Nanobody design against a DUF3568 family protein

The starting design was a 119-residue nanobody set against the β-strands of a DUF3568 family protein from Francisellaceae. All structures and outcomes here came from computer prediction and may differ from real binding.

Target: MKNMKILTLCLITALVLSACSNNSSLAEDLNSTSKSVVNFINGIFSAEIDNTSVQSVYNATKLALNNNGNYDIKKSDIKDGYAEISGIVKSNKDPFEIKMIKSNNDIINMYIKIGTFGDKQASVNLLSDVRNILGL

Starting nanobody: QVQLVESGGGLVQAGGTLKLSCAASGSNFYAYIMAWYRQAPGKQRELVASITIFDDIDYADSVKGRFTISKDNAENTLYLRMNSLKPEDTAVYYCKATVLRRGRFVDYWGQGTQVTVSS

Here is the predicted structure of the unmutated complex.
């Protein structure tokens, strides 16, 4: 009788762990292999990039988007401490928006929304390209 | 750390209007994911509306067309305009900010403001 209750608890615990695992596997993989911290919430992909400037991230992002070939930049702007790039994903005509914001010191917060609901894989790929251009 | 202070609650008759405010402390308010939640007595806290850095807005179905979320980045203030209020809207309304801190999203909550809608 005590063994049946123990088995039931184990089954419930295993199911909960499996569900949590499935929901975050890509973000955890990128975080574990990169010094950049990445998060994905509400369709918005966000990351911190250390030891850089808004100008450098802005230039690298424009280059990454153009080199990819699937993005049509419609608007770009840069100001002190802030930059944005937006446009259209060529393959499906969805919008994309990117904001780059100076945090403290040499840290840039990058916010990416690709597609109406957010495309996590496309956002991860773009960040990877940006980091490669920056030499991070 | 972020501090949030709600105001603008009160007693109002059904069909009336209220505007809630949430004053936020801290830098980079424009990058916060801001939301209003409410909790009626004996019920779980529920999302009412949210707004992101990209001005993506989401509403609970029960308030669509009646409530409007907005923010003023210059004043570090989140708003909720509530029109056509119903007795079912009676609750404590909470402001939440979700903020990127040291590479993680962290939630901050206000203390709440009471909204009471009389029939």

Numbering is sequential along each chain, with no antibody scheme. In the binder's CDR2, F54 lay against target I44, E97, I98, K99, Y111, I112 and K113, flanked by T52, I53 and D56. In CDR1, Y30 rested on target I101, while CDR3 met the target through L100, G103 and F105. Each round changed the template, the best binder so far.

1. F54→Y with L100→M was predicted to bind much more weakly. F54 had filled its broad site, and L100 had touched target N109 and Y111. The variant had no reliable placement, so neither the added hydroxyl nor the more flexible methionine could be singled out.

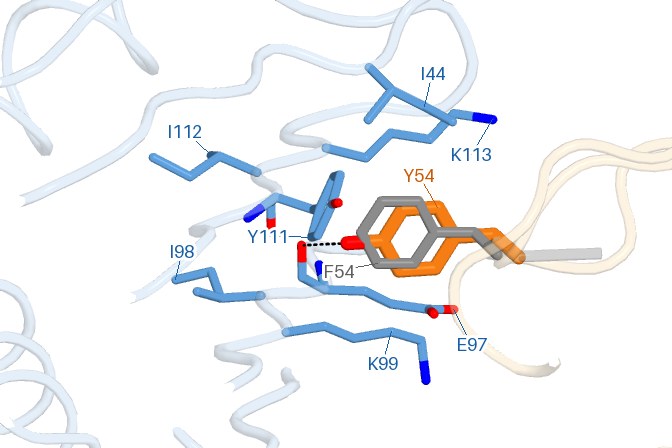
F54→Y near target I44, K99 and Y111, with old side chains gray, new ones orange and target residues blue. Each close-up shows one of several predicted models, with close polar atoms joined by dashes; the description keeps to bonds found in a majority of the models.

2. I33→V, D56→S and F105→L were predicted to be neutral, and the template stayed. Serine gave up the salt bridge to target K113. V33 settled against target F40 and I41, and position 105 moved from target N39 and I41 to F40. New nonpolar contacts may have offset the losses.

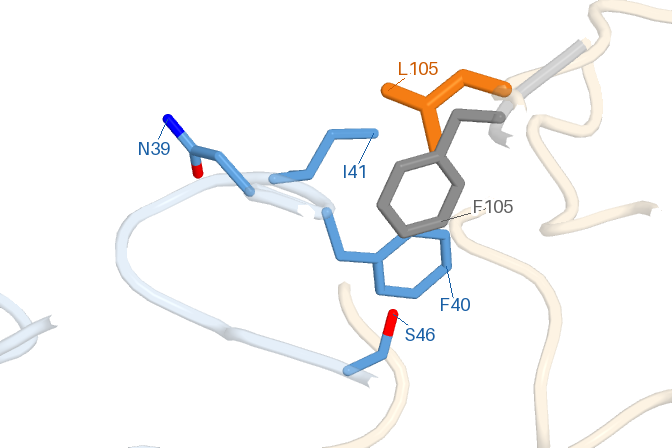
F105→L near target N39, F40 and I41.

3. A31→N with I53→L was predicted to be deleterious. A31 had grazed target I101 and Y111, while I53 had leaned on target K99 and Y111 and hydrogen-bonded to K99 through its backbone. The variant's position was uncertain, though leucine's different branching might have fitted poorly.

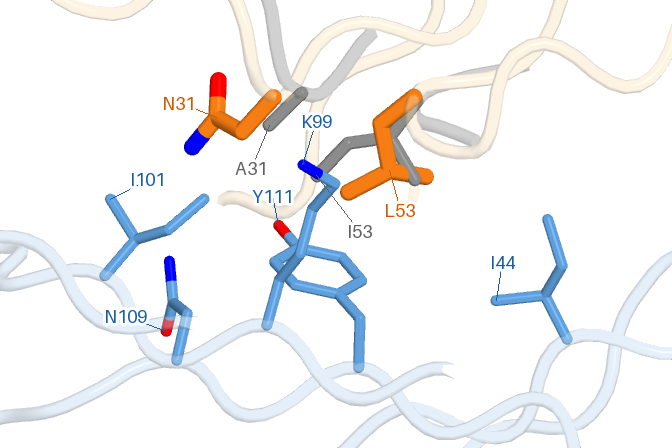
I53→L and A31→N near target K99, I101 and Y111.

4. With I53→L, F54→K and D56→R, the binder was predicted to bind far more weakly, and could not be placed reliably. The aromatic ring and the salt bridge were gone, and two new positive charges near target K99 and K113 plausibly added repulsion.

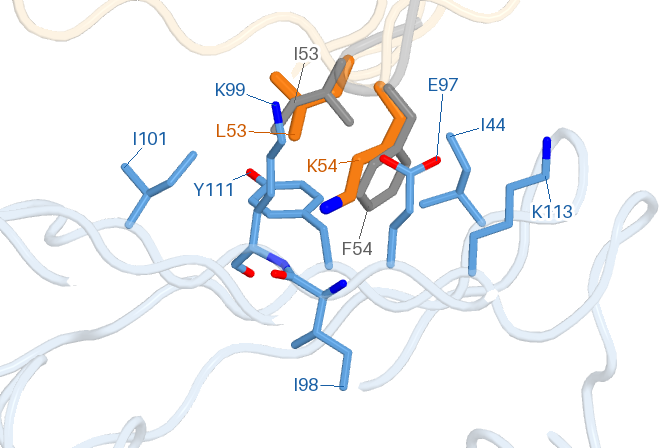
F54→K and I53→L near target K99, Y111 and K113, with the variant laid onto the earlier pose.

5. N28→S, D56→Q and F105→Q were predicted to weaken binding. N28 had only brushed target I101 and K102. The glutamines removed the charge facing target K113 and the ring on target N39 and I41, but with no dependable pose the cause remained open.

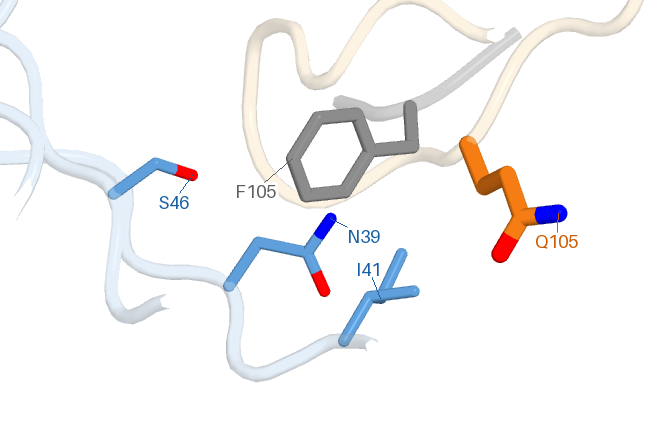
F105→Q near target N39 and I41.

6. I33→D, R101→S and F105→N were predicted to be beneficial, and became the template. The new side chains did little directly: D33 had no lasting contact, S101 grazed target E48, and N105 retained only a trace of the contact with target I41. However, binder A31 now met target I101, and L100 gained contact with target E48 and a backbone hydrogen bond to target N109. The loops may have seated better, although binder G103 lost its bond to target N39.

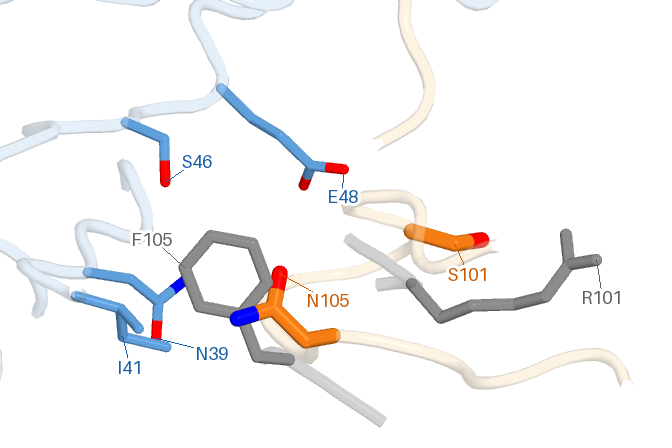
F105→N and R101→S near target N39, I41 and E48.

7. The variant with Y30→S, R102→G and G103→E was predicted to bind more weakly. Serine lost the ring's packing on target Y82 and I101. Both backbone hydrogen bonds from positions 102 and 103 to target E48 disappeared, perhaps partly because the new glutamate repelled it. The binder shifted, and L100 lost its bond to target N109.

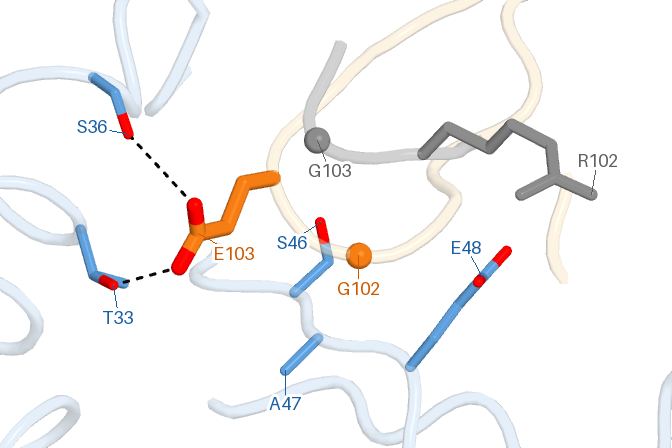
G103→E and R102→G near target S46 and E48, with the old binder laid onto the new pose.

8. Y32→H with S101→R was predicted to bind more tightly and was carried forward. Y32 had made no stable contact, whereas the smaller histidine nestled against target I41 and Y111. R101, like serine, only skimmed target E48, which suggested that the gain came from position 32.

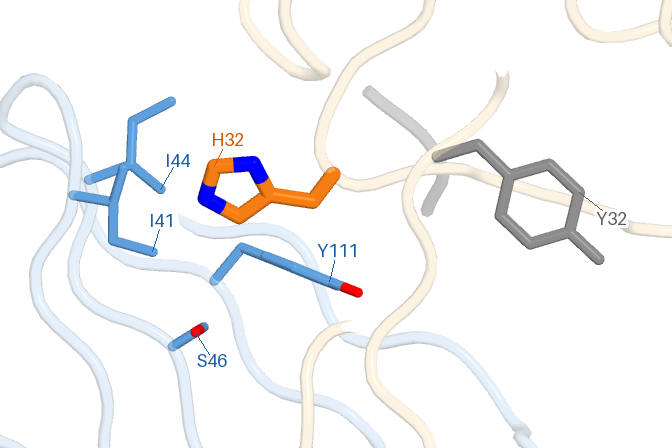
Y32→H near target I41 and Y111, with the old binder laid onto the new pose.

9. T52→I with F54→N was predicted to be strongly deleterious. T52 had rested on target I44, and a small polar asparagine probably could not cover the surface that F54 had occupied. No convincing pose emerged.

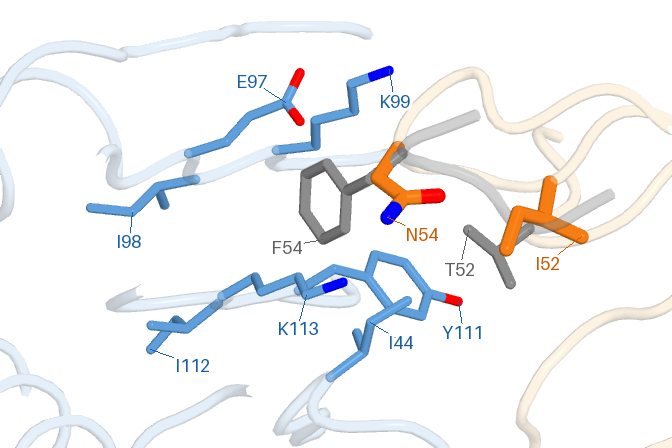
F54→N and T52→I near target I44, K99 and Y111.

10. Y30→E with R101→L was predicted to bind much more weakly. Glutamate kept only faint contact with target Y82 and I101, while position 101 remained marginal at target E48. The binder shifted, pulling H32 off target I41 and Y111 and loosening I53 from target K99.

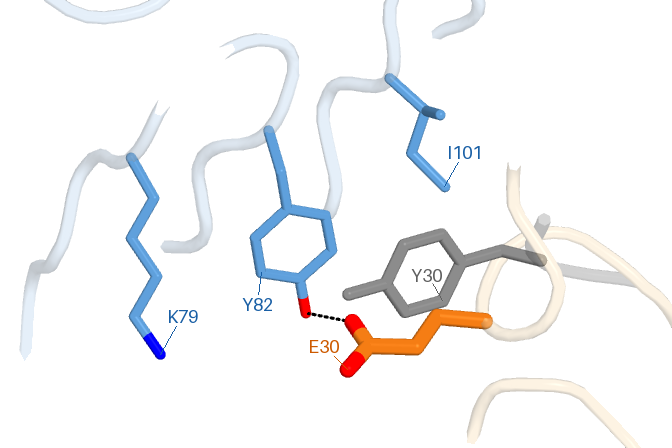
Y30→E near target Y82 and I101.

11. Y30→D with R101→S was predicted to be neutral, leaving the template in place. Aspartate lost target Y82 but still lay against target I101, and position 101 again only grazed target E48. Apparently position 30 could do without a ring and tolerate a negative charge.

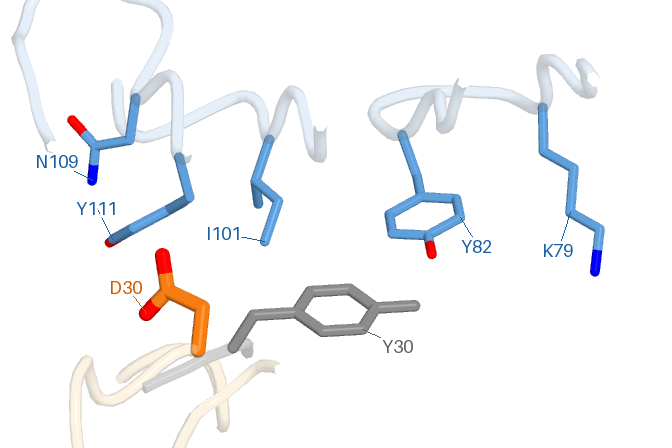
Y30→D near target Y82 and I101.

12. D58→E with R101→S was also predicted to be neutral and was not kept. Neither acid at position 58 engaged the target, and serine brushed target E48 as arginine had. This further pointed to H32 as the useful change in round 8.

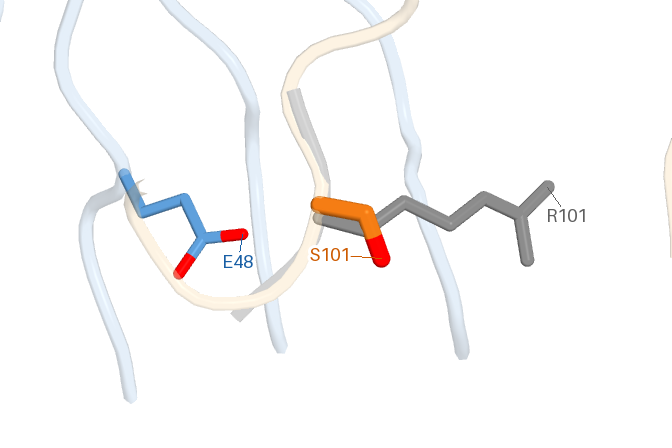
R101→S near target E48.

13. With N28→I and H32→R, the binder was predicted to bind more tightly, and it became the template. Position 28 lost its faint contacts with target G81 and I101. The long arginine kept target I41 and Y111 and also reached I44, while binder R101 gained a hydrogen bond to target S103. Wider coverage may have helped, though neither change was tested alone.

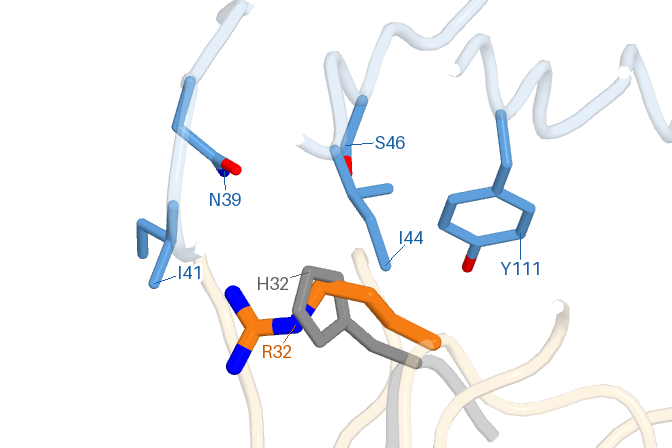
H32→R near target I41, I44 and Y111.

14. S27→E, Y30→E and L100→R were predicted to be highly deleterious. E27 brushed target N104 instead of K102 and S103, and E30 again scarcely reached target Y82 and I101. R100 kept the bond to target N109 and added one to the backbone of target V37, but left target A47 and E48. Binder R32 also came off target I41, so lost packing may have outweighed the new bond.

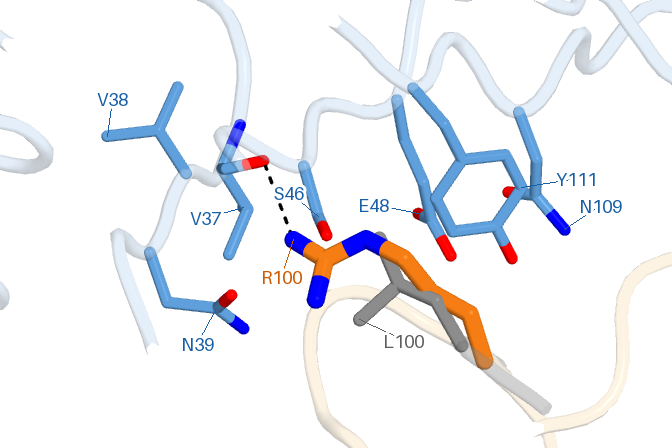
L100→R near target V37, S46, E48 and N109.

15. F54→Y with G103→R was predicted to bind far more weakly. Tyrosine hydrogen-bonded to the backbone of target E97 and Y111, and R103 added a salt bridge to target D50. Yet the ring lost target I98 and I112, and binder I53 lost its backbone bond to target K99. The hydroxyl may have unseated CDR2, although the arginine could also have contributed.

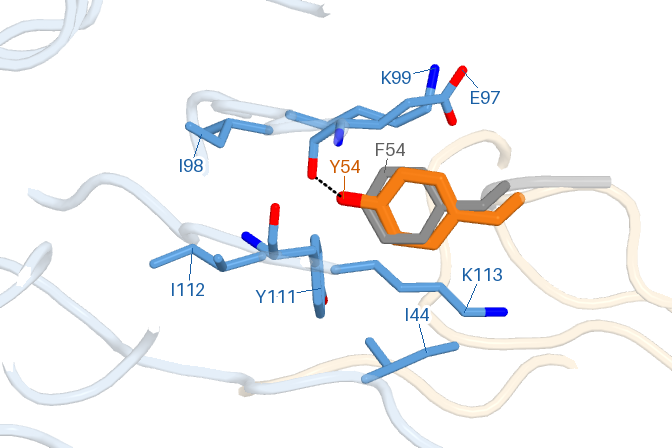
F54→Y near target E97, I98, Y111 and I112.

16. I53→L with F54→L was predicted to weaken binding greatly, and gave no trustworthy placement. Both side chains stayed hydrophobic, suggesting that the site around target K99 and Y111 required a particular shape as well.

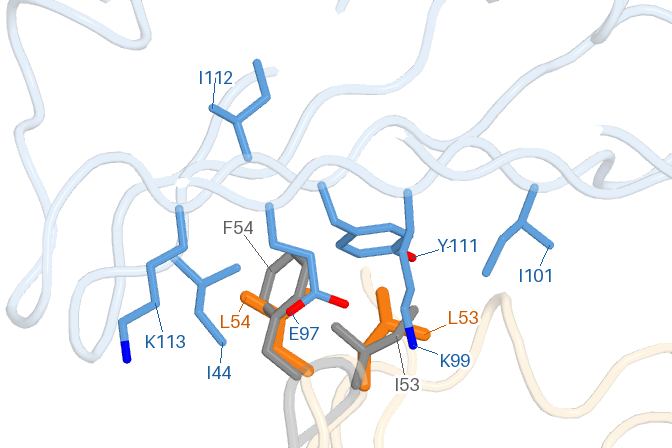
F54→L and I53→L near target I44, K99 and Y111.

17. R32→H with N105→L was predicted to bind more tightly and was kept. Histidine retained target I41, I44 and Y111 and added a hydrogen bond to the I41 backbone. Leucine packed against that same isoleucine, a better nonpolar match than asparagine, which had only grazed it. Binder L100 also settled against target N109. Either change, or both, could account for the gain.

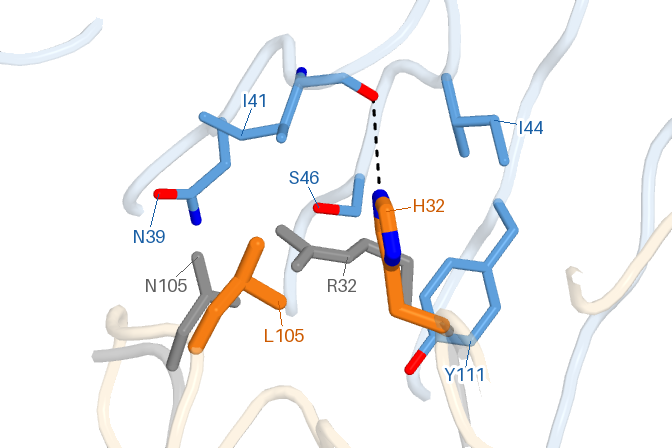
R32→H and N105→L near target I41, I44 and Y111.

The round 17 design was the best overall. It carried N28→I, Y32→H, I33→D and F105→L, had a confidently modelled interface, and was predicted to bind much more tightly than the start.

Final nanobody: QVQLVESGGGLVQAGGTLKLSCAASGSIFYAHDMAWYRQAPGKQRELVASITIFDDIDYADSVKGRFTISKDNAENTLYLRMNSLKPEDTAVYYCKATVLRRGRLVDYWGQGTQVTVSS

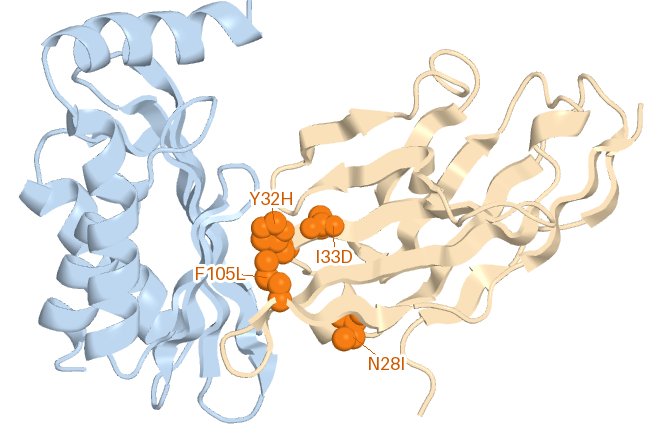
The final complex, with the target pale blue, the binder pale orange and side chains differing from the start as orange spheres.

Against this target, the predictions favored a CDR2 with phenylalanine at 54 and isoleucine at 53, covering target I44, K99 and Y111, with D56 paired to target K113. Every variant that changed either 53 or 54 fared worse, though always alongside another change. In CDR1 they favored histidine at 32, reaching target I41, I44 and Y111, and a residue at 30 that stayed on target I101, whether tyrosine or aspartate. In CDR3 they favored leucine at 100 along target S46 to E48 and N109, backbone bonds from R102 and G103 to target E48, and leucine at 105 on target I41. Position 101 accepted arginine or serine. The predictions argued against glutamate at 30, replacing G103 with a charged residue, and adding polar bonds at the expense of close packing.